Our target is a Roadblock/LC7 family protein from Campylobacterota, or possibly one domain of it. Its binding site offers strand edges for backbone pairing, beside a patch of hydrophobic side chains bordered by acidic ones.

Here is the target sequence: MIEFDQAMKRLRSVNGYLGSAVLNFSGETLYMDEENTNVDIAYSASIFNDAFRMISESSLDVGFAEASLVEARTEDGHVFLVNSSGDTSGDNFSKLTTFAIFRDDGNVALAKMIMEKAVKNMSQAMKEL

And here is the 86-residue minibinder we start from: MTFEELLQKVLRDIDEALKNFSPETVEEAKAKARSIMEGPNARGLKIKVMLATGAQGKKKVAIILVKATYPDGSVEKFLHSIKDSN

Modelled complex:
Amino acid sequence: MIEFDQAMKRLRSVNGYLGSAVLNFSGETLYMDEENTNVDIAYSASIFNDAFRMISESSLDVGFAEASLVEARTEDGHVFLVNSSGDTSGDNFSKLTTFAIFRDDGNVALAKMIMEKAVKNMSQAMKEL
Amino acid sequence: MTFEELLQKVLRDIDEALKNFSPETVEEAKAKARSIMEGPNARGLKIKVMLATGAQGKKKVAIILVKATYPDGSVEKFLHSIKDSN
Repeated sequence: MIEFDQAMKRLRSVNGYLGSAVLNFSGETLYMDEENTNVDIAYSASIFNDAFRMISESSLDVGFAEASLVEARTEDGHVFLVNSSGDTSGDNFSKLTTFAIFRDDGNVALAKMIMEKAVKNMSQAMKEL
Repeated sequence: MTFEELLQKVLRDIDEALKNFSPETVEEAKAKARSIMEGPNARGLKIKVMLATGAQGKKKVAIILVKATYPDGSVEKFLHSIKDSN
């Protein structure tokens, strides 16, 4: 059994945290937290996941691997993080994307470490199906 | 294992996995799991079921994952999510 909300719980306590989501391969939201923000997290995750896929396709077009993490900083002091579980050997079903928004003065480095581990652990659990 | 034995195991797993969900959501999950499994069963496919939980805001989310395997080894996968009624 997989508990997506439990896997993302540690991220919620990182300084600067505003919200997060987990999306499956088809873009469906499996987890979302917008309790302490006015930001529409589901919409934001969807839009930034689209941007992430475009960056990943661009990377492939120039001869590199797909994107694993994208960090975007805004002029108004926010950071968007998008992190993919990566290639699952042709099995897209277990491919997951995590999304988070932080203040730019938050512990973004710790957030990235937590997100990388979480997305890999969740994807691995889905592969065990 | 027969389909009936598999189904009864899945219904028990739903009770355990969703023990903190409203009874309405638990019954909806059971009905949906049965519905998803019936088609593959009628086609003689091998069925595996996994349960997951998530959240959307304050609402808990139940997730049913099903893998159906054809005799040639090819696979169909299903995902269905249900937002807790409470």

The binder's first strand and the following loop pair with the backbone of target I2, F4 and M32. Its second and third strands lay side chains over target F4, L30, F93 and L129.

Nothing here is measured in a lab: structures and outcomes alike come from a computer model. Each candidate makes one substitution in the running best and is compared with it.

## Candidate 1: T53Y

We begin in the binder's first strand, where tyrosine replaces T53, a residue whose backbone hydrogen-bonds to target I2 and F4. The candidate ranks far worse, and the model cannot place it on the target with confidence. Tyrosine has the same backbone groups, so the likely trouble is a ring too bulky to let the strands meet.

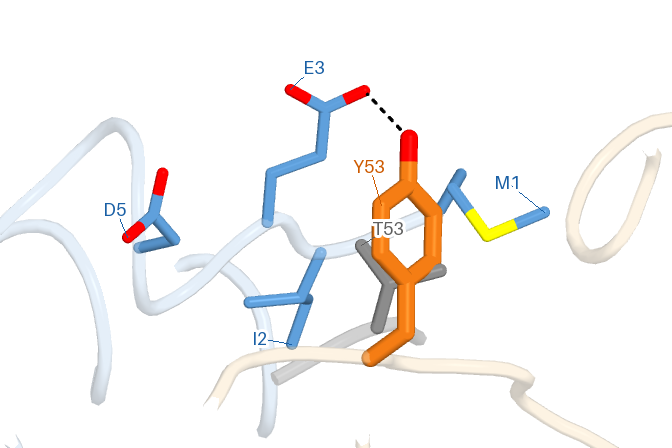
T53Y is shown near target M1, I2, E3 and D5, with the old side chain in gray, the new one in orange and target residues in blue. The close-ups each come from a single predicted structure, whose polar contacts are dashed; some don't hold up in repeat predictions, and the text doesn't count them.

## Candidate 2: Q56H

Further along, binder Q56 hydrogen-bonds to the backbone of target T29. With histidine there, the design is predicted to bind far better, and it becomes the running best. H56 makes that same bond, so this contact alone doesn't explain the gain. Perhaps the less flexible side chain gives up less freedom in forming it.

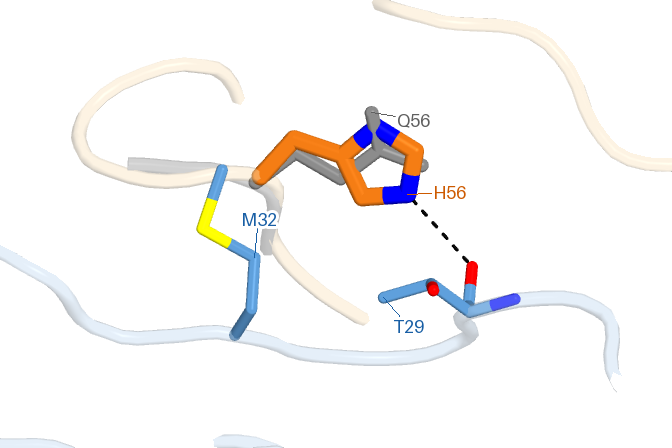
Q56H appears beside target T29 and M32.

## Candidate 3: G54W

Binder G54, also in the first strand, only grazes target F4 and L30. What does tryptophan do here? It is computed to be strongly unfavorable, and no reliable complex emerges. Glycine probably lets this stretch lie close against the target, leaving no room for a large ring.

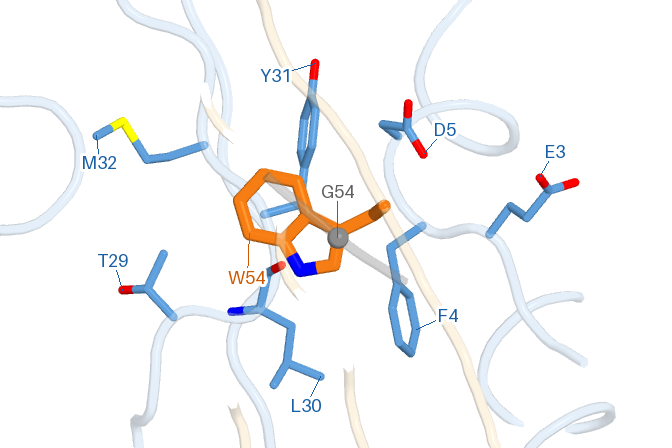
G54W is laid onto the earlier design's pose, among target residues including F4, L30 and Y31.

## Candidate 4: L65F

Now to the second strand, where binder L65 rests against target F93 and becomes phenylalanine. This scores far below the running best, with no dependable binding arrangement. Two aromatic rings can pack well together, but they need space, and the rigid phenylalanine may not fit where leucine does.

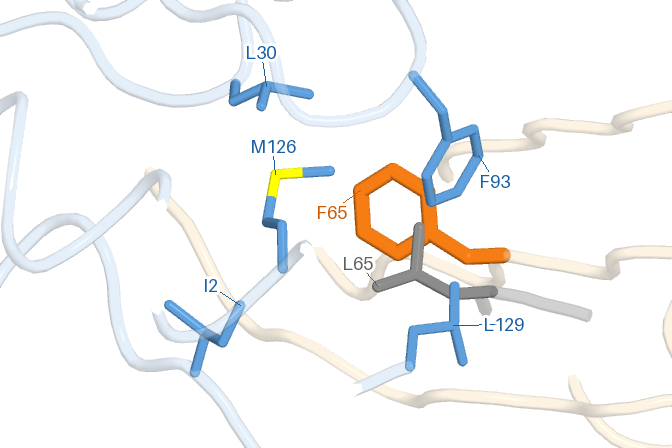
L65F is seen with target I2, L30, F93, M126 and L129.

## Candidate 5: L51H

Histidine takes the place of binder L51, a first-strand residue paired backbone to backbone with target I2. By the model, the result is much less likely to bind, and its position on the target is uncertain. One possibility is that leucine's hydrophobic side chain steadies the strand in a way the more polar histidine cannot.

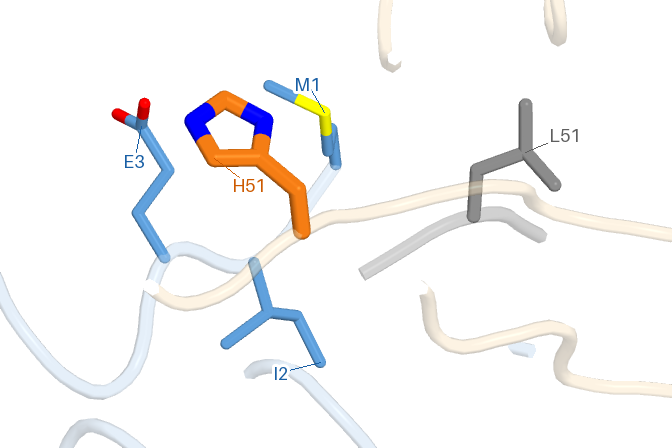
L51H is overlaid on the earlier design's pose, next to target M1, I2 and E3.

## Candidate 6: K48A

In the running best, binder K48 reaches from the first strand to hydrogen-bond with the backbone of target E128 and lean on L129. Trimming it to alanine leaves the ranking about the same, and we keep lysine. A48 hardly reaches target L129, which suggests that the lysine's contacts are dispensable in this design.

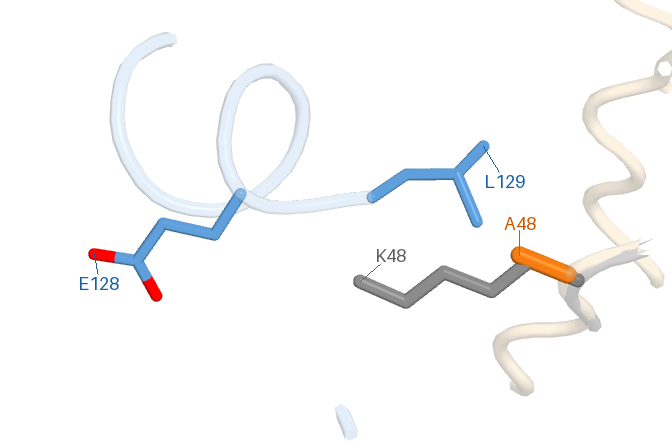
K48A is shown with target E128 and L129.

## Candidate 7: L65S

We return to binder L65, the neighbor of target F93, this time with serine. The candidate is predicted to bind far worse. S65 still touches F93, but binder H56 loses its bond to target T29, and binder L79 comes off target L30. Taken with phenylalanine, this suggests that seating the sheet takes a hydrophobic side chain of about leucine's size and shape.

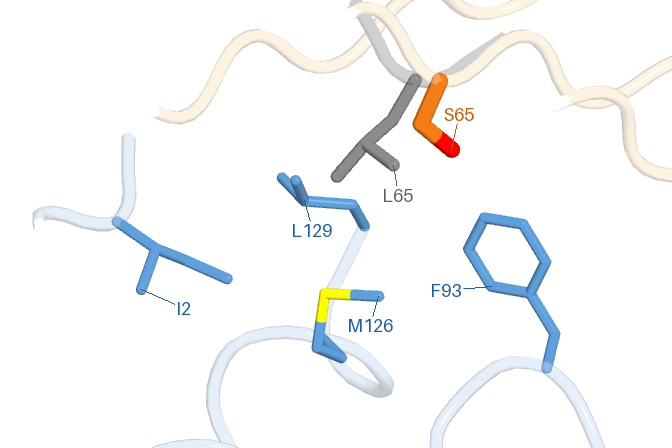
L65S sits among target I2, F93, M126 and L129.

## Candidate 8: K67Y

Binder K67, on the second strand, lies against target L129 and hydrogen-bonds to its backbone. A tyrosine here ranks worse. Y67 contacts target F93 and L129 and bonds to the backbone of M126, while binder H56 and L79 lose their respective links to target T29 and L30. Accommodating the ring may shift the binder, so that new local contacts come at a price elsewhere.

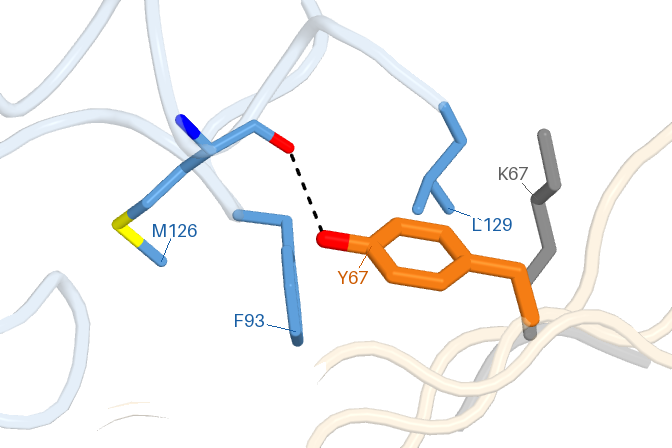
K67Y is drawn with target F93, M126 and L129.

## Candidate 9: K48E

Next, glutamate reverses the charge of binder K48, which touches target E128 and L129. The model finds this strongly unfavorable. E48 loses the hydrogen bond and only brushes L129. Alanine gives up those contacts harmlessly, so the likelier cause is repulsion from acidic target E128 and the end of the modelled chain at L129.

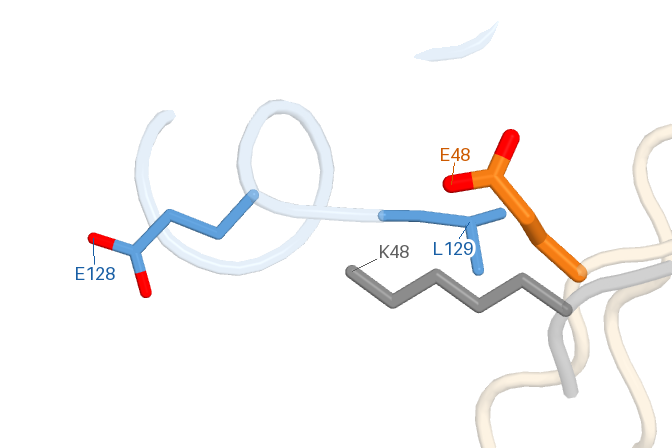
K48E appears next to target E128 and L129.

## Candidate 10: A55F

Binder A55, in the first strand, pairs with the backbone of target L30 and M32 and nestles against Y31. Changed to phenylalanine, it gives a candidate that scores far below the running best and has no trustworthy placement. As at binder positions 53 and 54, a large ring probably holds the paired backbones apart.

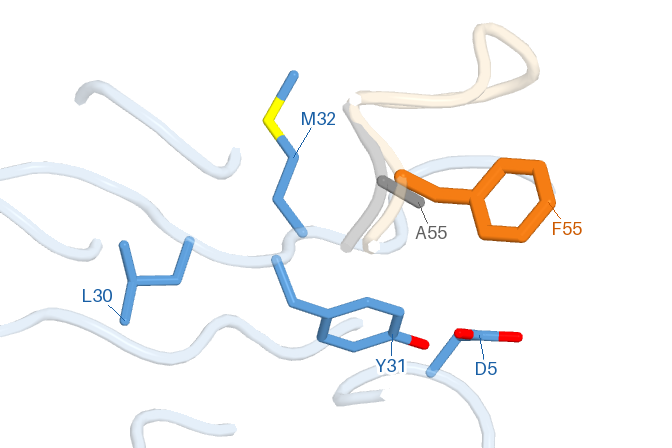
A55F is shown near target D5, L30, Y31 and M32.

## Candidate 11: F78M

On the third strand, methionine replaces binder F78, which has only a glancing contact with target F93. This design is more likely to bind, by the model, so the running best now carries Q56H and F78M. M78 is just as marginal a contact, but binder T53 gains a hydrogen bond to target D5. The effect may be indirect, with flexible methionine letting the sheet settle differently.

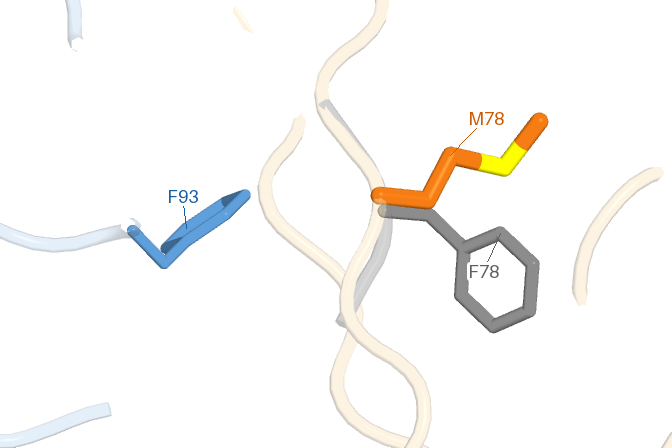
F78M is pictured with target F93.

## Candidate 12: E27A

Binder E27 sits in the second helix and makes no lasting contact with the target. With alanine there, predicted binding is essentially unchanged, and the substitution is not carried forward. A27 doesn't engage the target either, which is presumably why it matters so little.

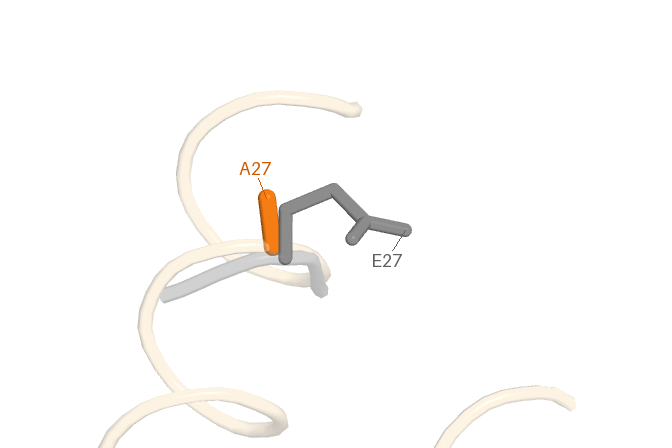
E27A is shown with no target residue near enough to draw.

## Candidate 13: K48E with F78M

Glutamate at binder K48 comes up again, now with F78M present and the lysine still touching target E128 and L129. It ranks worse than the running best. E48 loses the backbone bond and scarcely meets target L129, and binder L65 also loses contact with that leucine. Charge repulsion remains a reasonable reading.

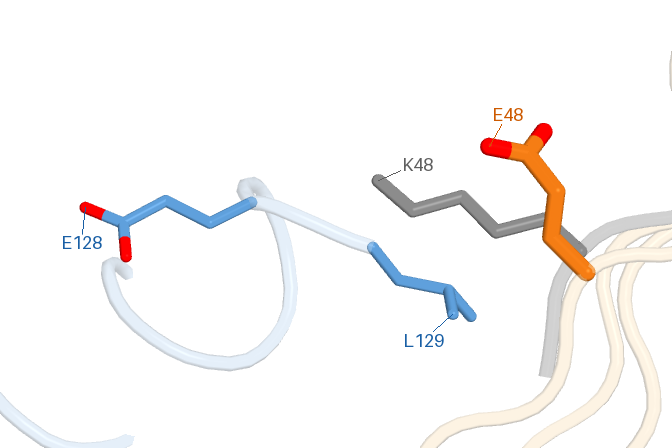
K48E is seen once more beside target E128 and L129.

## Candidate 14: K48M

Suppose binder K48, with its bond to target E128 and its contact with L129, becomes methionine, similarly long but uncharged. The design is predicted to bind far worse. M48 stays against L129 without the hydrogen bond, binder T53 lets go of target D5, and binder L65 leaves target L129. A long side chain lacking lysine's charged tip may nudge this end of the interface out of place.

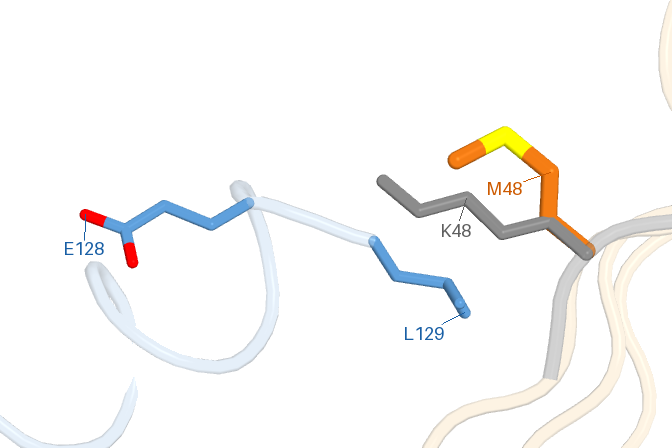
K48M is drawn alongside target E128 and L129.

## Candidate 15: K48Y

Tyrosine offers a ring and a hydroxyl where binder K48 meets target E128 and L129. This candidate scores far below the running best. Y48 keeps the L129 contact but not the bond to E128. Since alanine also lacks that bond, the contacts don't explain the drop. Bulk without positive charge may be the problem, though our alanine comparison lacks F78M.

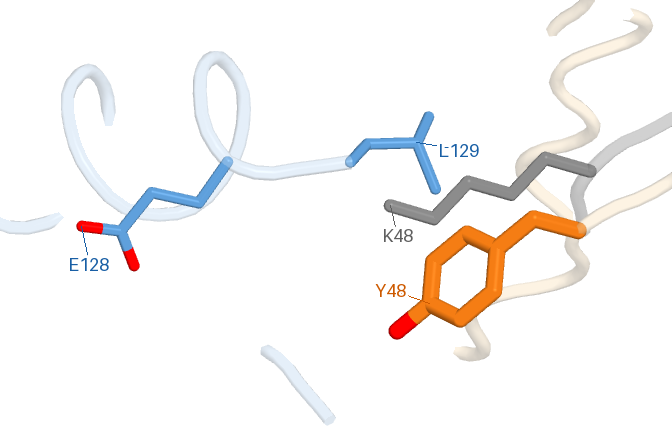
K48Y appears with target E128 and L129.

## Candidate 16: K77R

Binder K77, on the third strand, forms a salt bridge with target D91 and lies along F93. Arginine, which keeps the positive charge, is computed to be unfavorable. R77 retains both interactions, so there is no obvious cause, although its broader, flat tip may fit this spot less comfortably.

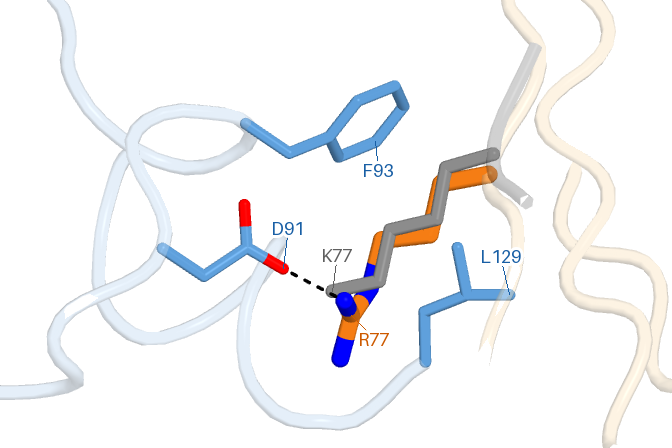
K77R is shown near target D91, F93 and L129.

## Candidate 17: L79N

On the same strand, asparagine replaces binder L79, which spans target L30 and F93. By the model, this candidate is far less likely to bind. N79 trades that packing for a hydrogen bond to target E28. Binder H56 picks up target M32, but binder K48 loses its bond to target E128, and binder L65 parts from target L129. The new polar contact apparently cannot repay the lost hydrophobic cover.

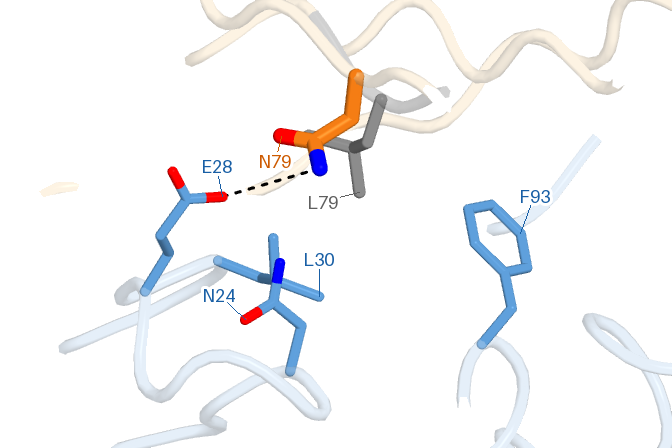
L79N sits among target N24, E28, L30 and F93.

## What this target wants

The best design overall carries Q56H and F78M. It ranks far better than the start, and its interface is predicted with confidence.

Here is its sequence: MTFEELLQKVLRDIDEALKNFSPETVEEAKAKARSIMEGPNARGLKIKVMLATGAHGKKKVAIILVKATYPDGSVEKMLHSIKDSN

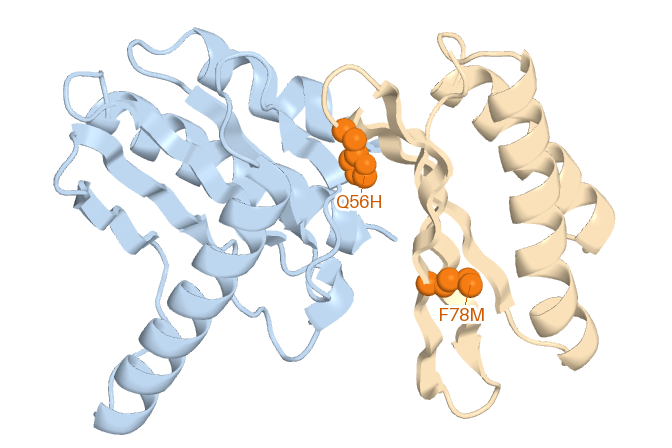
The whole final complex has the target in pale blue, the binder in pale orange and the side chains changed by Q56H and F78M as orange spheres.

The predictions favor a binder whose first strand pairs closely with the backbone of target I2, F4, L30 and M32. That means keeping binder L51 and the compact T53, G54 and A55, and avoiding large rings at those three small positions. Histidine is preferred to glutamine at binder position 56, facing target T29, and methionine to phenylalanine at 78, probably for indirect reasons.

Over target L30, F93 and L129, the model favors the binder's leucines at 65 and 79. Avoid polar replacements at either, and phenylalanine at 65. Around that patch, it favors binder lysines: K67 over tyrosine against target L129, K77 over arginine against target D91, and K48 beside target E128. Alanine appears tolerated at binder position 48, but avoid a negative charge or a bulky neutral side chain there.